Side-chain changes in a minibinder against Mediator subunit 31

Our starting design is an 83-residue minibinder that lays three helices against a mostly helical surface of its target, Mediator of RNA polymerase II transcription subunit 31 from Nematocida.

Target sequence: MSKRFLQELEFVQCLSNPNYLQHLYQKGYFNKKEFKDFLVYLQYWKRPEYAQHLIFPQTLNILNLLIHSEEFVESLKYKQVADFLSSQQYFQWKSRR

Starting binder: DEEVRLLSKAMLKYPVAVGNLTFNVAINIETPEQESFVLRVVAASARMKDARVLEALEDAARRTSRVDPRMGAKLLATVLANS

Structure prediction before any mutation:
């Protein structure tokens, strides 16, 4: 796997982390056209040959919302939304114990 | 309740994606505050009376019932009461 592939995989996986999403919001990244264009480019992770590498399949749902819903992006400023998103992560880890 | 309004509007645009997130959250609720927030988002979303949103919420309730029947019943009751 190429270095670019691994770097982009790491970034896409970070989108499942609500604290990271709030960090991006607070830093104003979602207001930058270049960043929004990069999210659109990352949609290639939806293809089955790429999606198989994702630990958190819900990352693709989050990517869609970040690209297409201004309301979802604005909601990231609220702690209750971060808590909402964090609960979905715990299901996978909690049920394995 | 701006966060509830924002999430319910996101559900109108992308009901399948937000419905899947709702299911995943519902099965991992640990506090009454988390439960209250989820139910308020579902109620606000159902009040928009959008067929795609209602289908996604009913699907989320059915999926939740397979894991946590009590929470699934609360979700379905909330959808029906506000649709």
């Amino acid at each position: 796997m190429s270095k670019r592939f691994l770097q982009e995989l790491e970034f896409v996986q970070c989108l499942s982390n609500p604290n990271y999403l709030q960090h991006l919001y607070q830093k104003g990244y979602f207001n930058k056209k270049e960043f929004k264009d990069f999210l659109v480019y990352l949609q290639y992770w939806k293809r089955p040959e790429y999606a198989q590498h994702l630990i958190f399949p819900q990352t693709l749902n989050i990517l869609n919302l970040l690209i297409h819903s201004e309301e979802f992006v604005e909601s990231l400023k609220y702690k209750q939304v971060a808590d909402f998103l964090s609960s979905q992560q715990y299901f996978q880890w909690k049920s394995r114990r | 309740d701006e966060e509830v309004r924002l999430l319910s509007k996101a559900m109108l645009k992308y009901p399948v994606a937000v419905g899947n997130l709702t299911f995943n959250v519902a099965i991992n609720i640990e506090t009454p505050e988390q439960e209250s927030f989820v139910l308020r988002v579902v109620a606000a979303s159902a009040r928009m009376k959008d067929a795609r949103v209602l289908e996604a919420l009913e699907d989320a309730a059915r999926r939740t019932s397979r894991v946590d029947p009590r929470m699934g019943a609360k979700l379905l009751a909330t959808v029906l009461a506000n649709s």

Every structure and binding effect here is computed, not measured in a laboratory.

The binder's first helix lies along target E71, F72, S75 and Y78. Its second runs from target N61 and L65 across F84 to F91, and its third meets target Q80 and F84. Each mutant makes one change to the binder and is compared with the working design, the best so far, which only an improvement replaces.

Q: Could V to I at position 25 weaken the interaction?

A: Unlikely; predicted binding stays similar. Valine, in the second helix, touches target F84 and S87. Isoleucine keeps only F84, and binder contacts with target V81 and F91 disappear at little apparent cost. Valine stays.

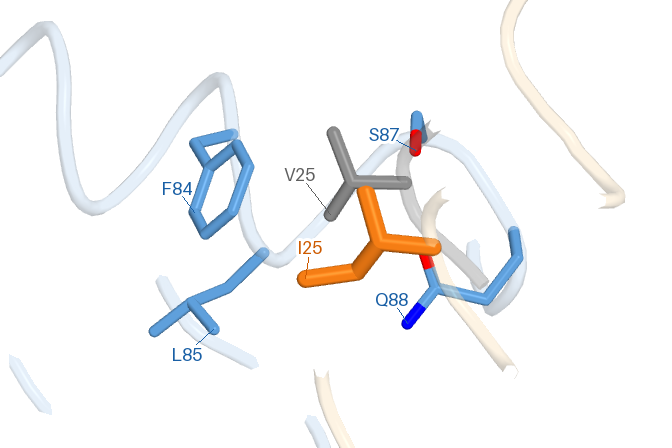
V to I at position 25, with the old side chain gray, the new one orange, and target F84, L85, S87 and Q88 blue. Only one of the repeated predictions is pictured each time, with dashes for its possible hydrogen bonds; the text goes by what most predictions agree on, which may be fewer bonds.

Q: If we introduce E to W at position 30, should the binder improve?

A: No, expect no meaningful difference. This loop residue trades a salt bridge with target K94 for contact with target Y90, perhaps an even exchange. Glutamate stays.

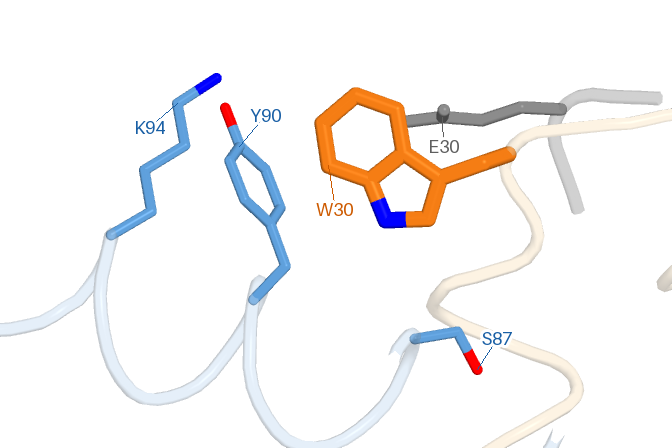
E to W at position 30, near target S87, Y90 and K94.

Q: Is A to R at position 10 worth synthesizing for tighter binding?

A: No, it is predicted to bind worse. Alanine, in the first helix, rests against target F72. Arginine may be too long for that space, but the mutant cannot be placed reliably.

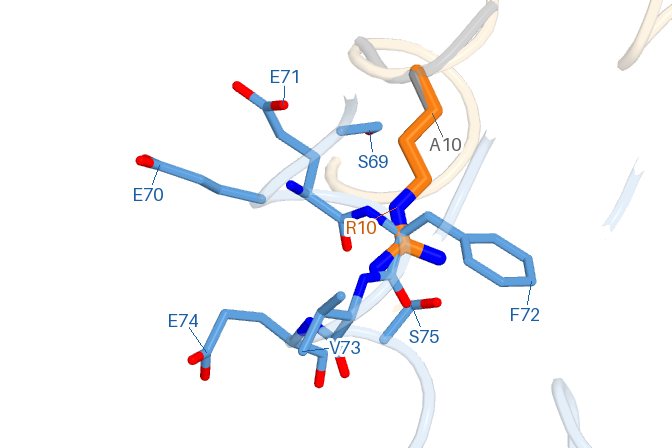
A to R at position 10, laid onto the earlier pose beside target E71, F72 and S75.

Q: Could F to W at position 37 weaken binding?

A: Yes, weakening is predicted. Phenylalanine, in the third helix, lies against target Q80 and F84. Tryptophan's larger ring may fit poorly, though the mutant's placement is uncertain.

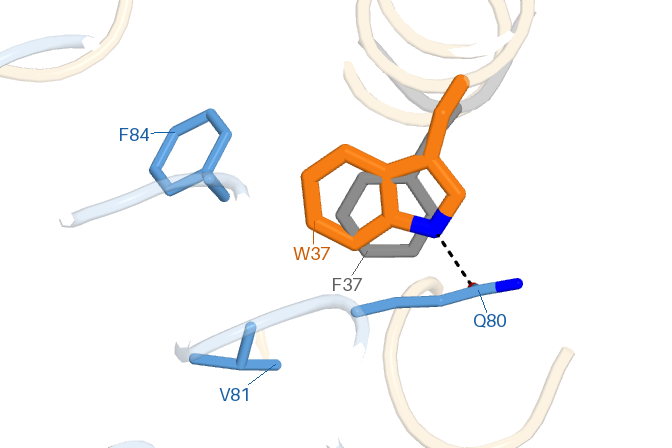
F to W at position 37, beside target Q80, V81 and F84.

Q: Should we expect improvement from E to P at position 3?

A: Yes, a large gain is expected, and P3 enters the working design. Both residues touch target Y78. Elsewhere, binder L21 gains target L85 while binder I27 loses target F91. Proline is well tolerated in a helix's first turn, and its rigid ring may steady this end against the tyrosine.

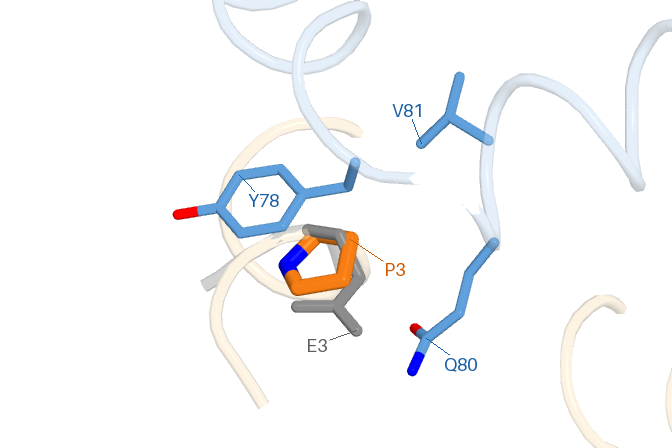
E to P at position 3, with target Y78, Q80 and V81.

Q: Is A to N at position 10 worth making?

A: No, predicted binding is far worse. Alanine now only grazes target S69, E71 and F72, yet light contact need not mean spare room. Asparagine may crowd the site, although no dependable model shows this.

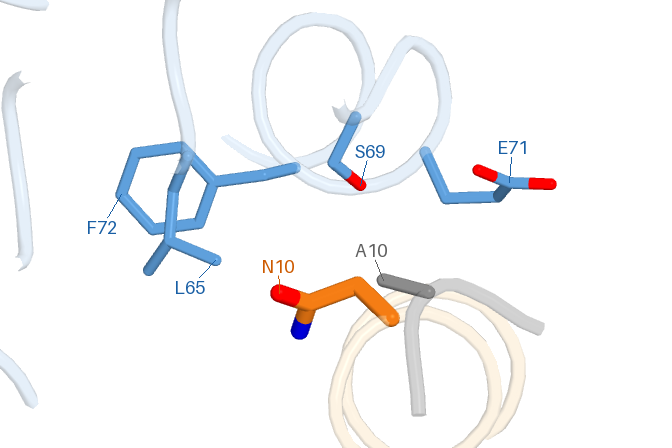
A to N at position 10, near target S69, E71 and F72.

Q: Could A to L at position 10 loosen the interaction?

A: Yes, the predicted loss is large. Alanine's light contacts give way to an uncertain binding arrangement. Charged, polar and hydrophobic replacements all fare worse, which suggests that size is the problem.

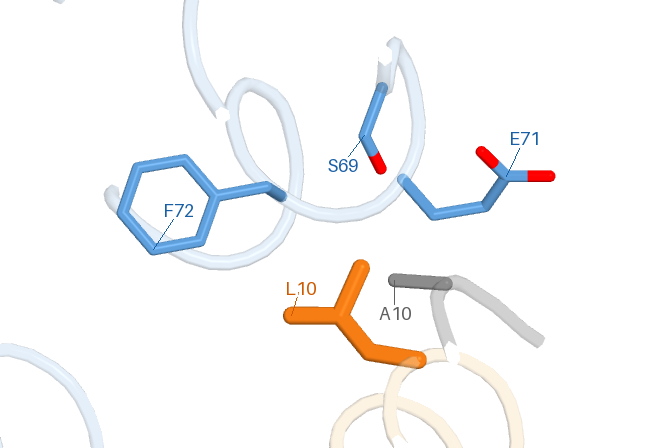
A to L at position 10, facing target S69, E71 and F72.

Q: Would P to V at position 3 improve the binder?

A: No, expect a steep decline. Proline sits against target Y78, whereas the valine mutant has no trustworthy placement. Valine is similarly sized and nonpolar, so proline's backbone constraint may be what matters.

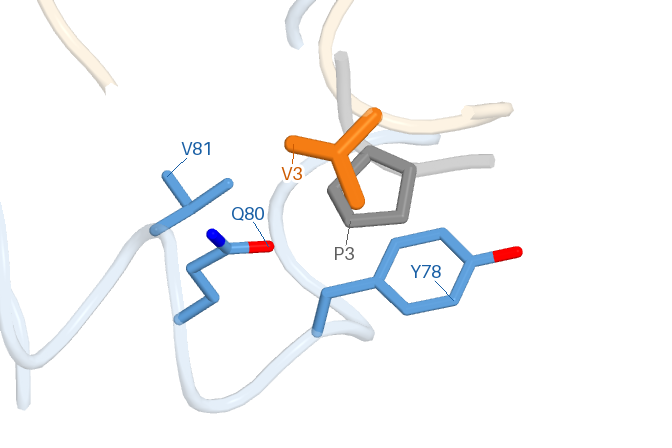
P to V at position 3, near target Y78, Q80 and V81.

Q: If we want tighter binding, is N to V at position 24 worth synthesizing?

A: No, it is expected to bind worse. Asparagine, in the second helix, brushes target Q58 and Q88; valine presses against both and target Q92. Those polar neighbours may suit valine poorly, as may the helical backbone.

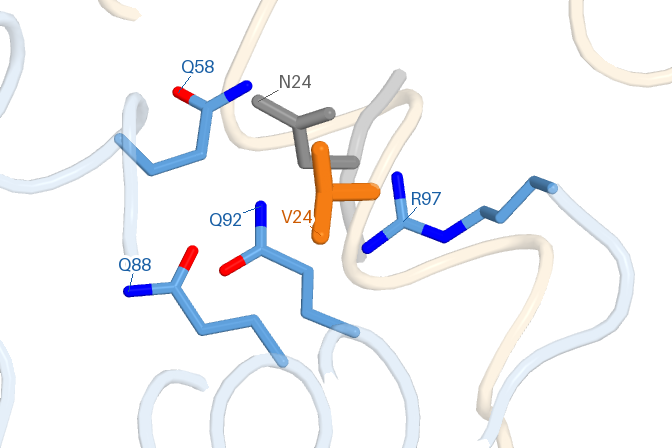
N to V at position 24, among target Q58, Q88 and Q92.

Q: Could L to F at position 7 weaken the interaction?

A: Yes, a large weakening is predicted. Leucine, in the first helix, touches target S75, while phenylalanine also reaches target F72, V81 and F84. The added contacts do not explain the loss; perhaps the rigid ring prevents the helices from settling together.

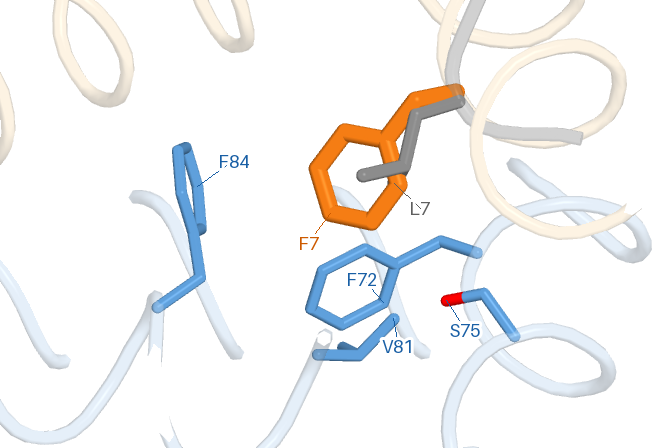
L to F at position 7, among target F72, S75, V81 and F84.

Q: If we introduce V to A at position 25, should binding improve?

A: Yes, expect a large improvement, so A25 is carried forward. Alanine keeps valine's contact with target F84, while binder A17 gains target N61 and binder L21 gains target F72. Replacing a branched side chain with a small, helix-favoring one may let the second helix seat better.

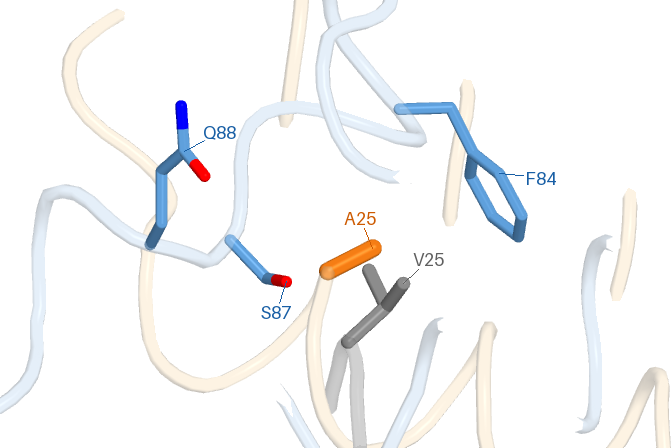
V to A at position 25, beside target F84, S87 and Q88.

Q: Does N to I at position 28 merit synthesis?

A: No, predicted binding declines. Asparagine, late in the second helix, skims target S86, S87, Q89 and Y90. Isoleucine settles against S87 and Y90, and other binder residues gain contacts with target F84 and Q88. These contacts leave the decline unexplained.

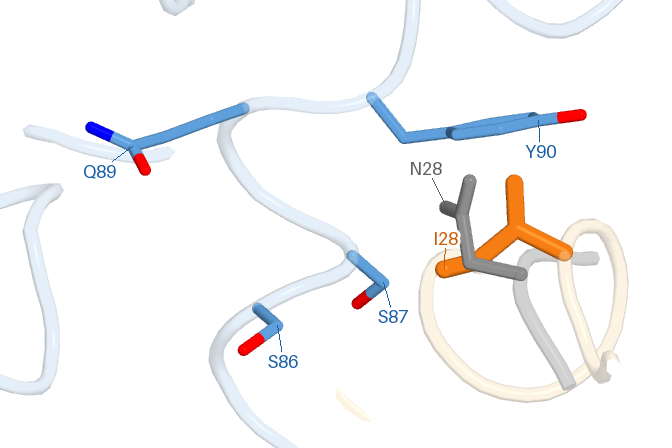
N to I at position 28, near target S86, S87, Q89 and Y90.

Q: Might L to K at position 7 weaken binding?

A: Yes, severely, according to the prediction. Leucine now nestles against target S75, V81 and F84. Burying a charge in this largely hydrophobic patch is probably costly, though the mutant's own contacts are uncertain.

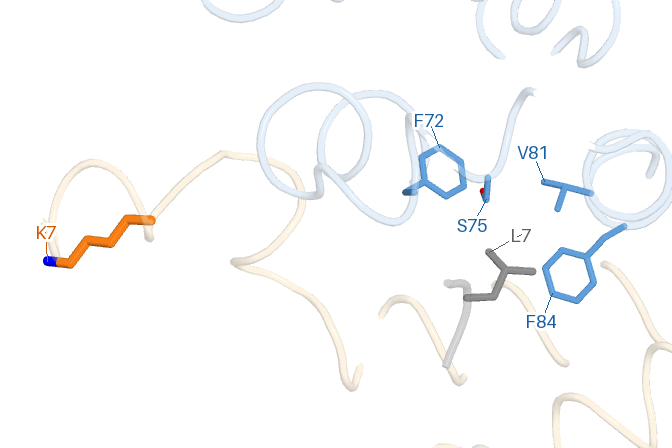
L to K at position 7, laid onto the earlier pose among target F72, S75, V81 and F84.

Q: Should A to E at position 17 improve the binder?

A: Yes, improvement is expected, and E17 joins the working design. Glutamate, early in the second helix, retains alanine's contacts with target N61 and L65 and adds a hydrogen bond to target N64. Binder L21 also gains target L65. Reaching a polar partner plausibly contributes to the gain.

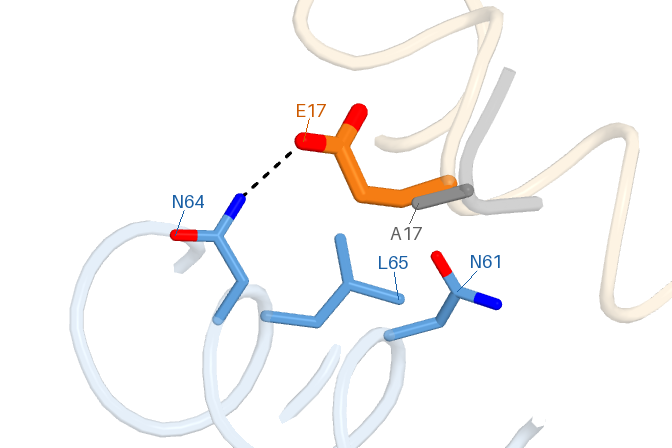
A to E at position 17, with target N61, N64 and L65.

Q: Is P to Y at position 3 worth making for tighter binding?

A: No, it is predicted to bind far worse. Tyrosine keeps target Y78 and adds target Q80, but binder L7 loses target S75, and binder L21 loses target N61 and F72. Exchanging proline for a bulky ring may shift the whole binder.

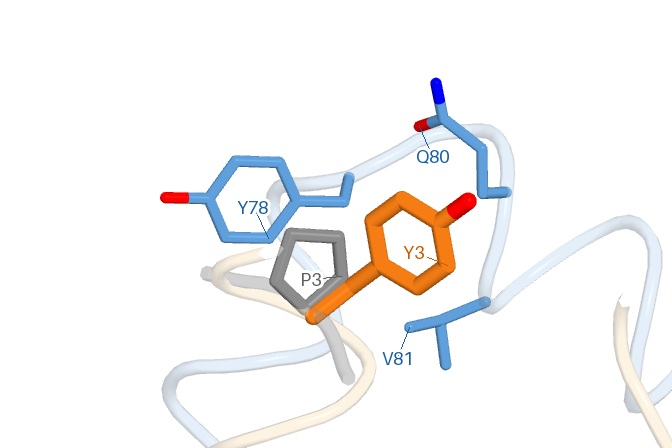
P to Y at position 3, beside target Y78, Q80 and V81.

Q: Could E to F at position 17 weaken the interaction?

A: Yes, expect a large loss. Phenylalanine still touches target N61 and L65 but cannot form glutamate's hydrogen bond to target N64. Binder L21 loses target I62, F72 and L85, suggesting a displaced helix. A new hydrogen bond from binder E2 to target Y78 apparently cannot compensate.

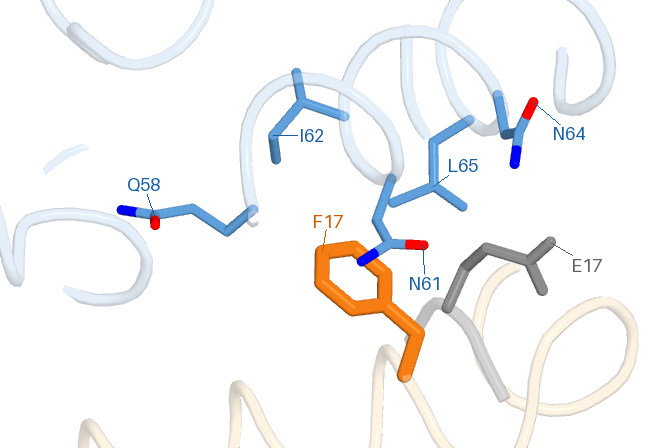
E to F at position 17, near target N61, I62, N64 and L65.

The best design combines E to P at position 3, A to E at position 17 and V to A at position 25. It is predicted to bind far better than the start, with a confidently modelled interface.

Final binder: DEPVRLLSKAMLKYPVEVGNLTFNAAINIETPEQESFVLRVVAASARMKDARVLEALEDAARRTSRVDPRMGAKLLATVLANS

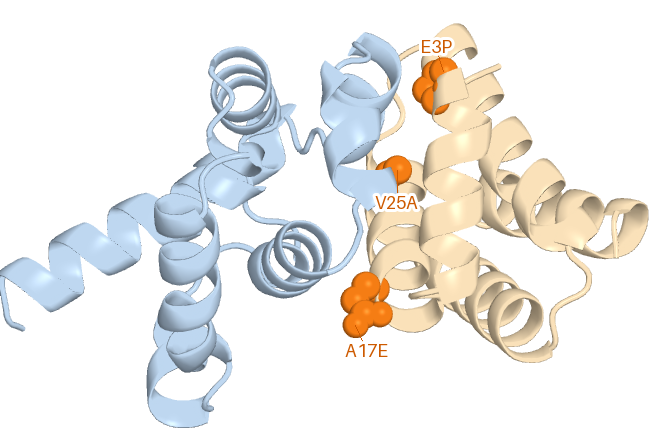
The final complex, with the target pale blue, the binder pale orange and side chains that differ from the start as orange spheres.

What does this target want? The predictions favor a hydrophobic core with polar edges. Binder L7, A25, F37 and V38 surround target F84, while binder L21 meets target I62, L65, F72 and L85. At the edges, binder K13 forms a salt bridge with target E71, and binder Y14 hydrogen-bonds to the backbone of target H68. Binder positions 13, 14, 21 and 38 remain untested.

On the binder, the predictions favor proline at 3, alanine at 10 and 25, leucine at 7 and a hydrogen-bonding glutamate at 17. They argue against extra bulk at 10 or 37, lysine or phenylalanine at 7, aromatic rings at 3 or 17, and branched hydrophobic replacements for the asparagines at 24 and 28. A side chain that touches more of the target does not necessarily improve predicted binding.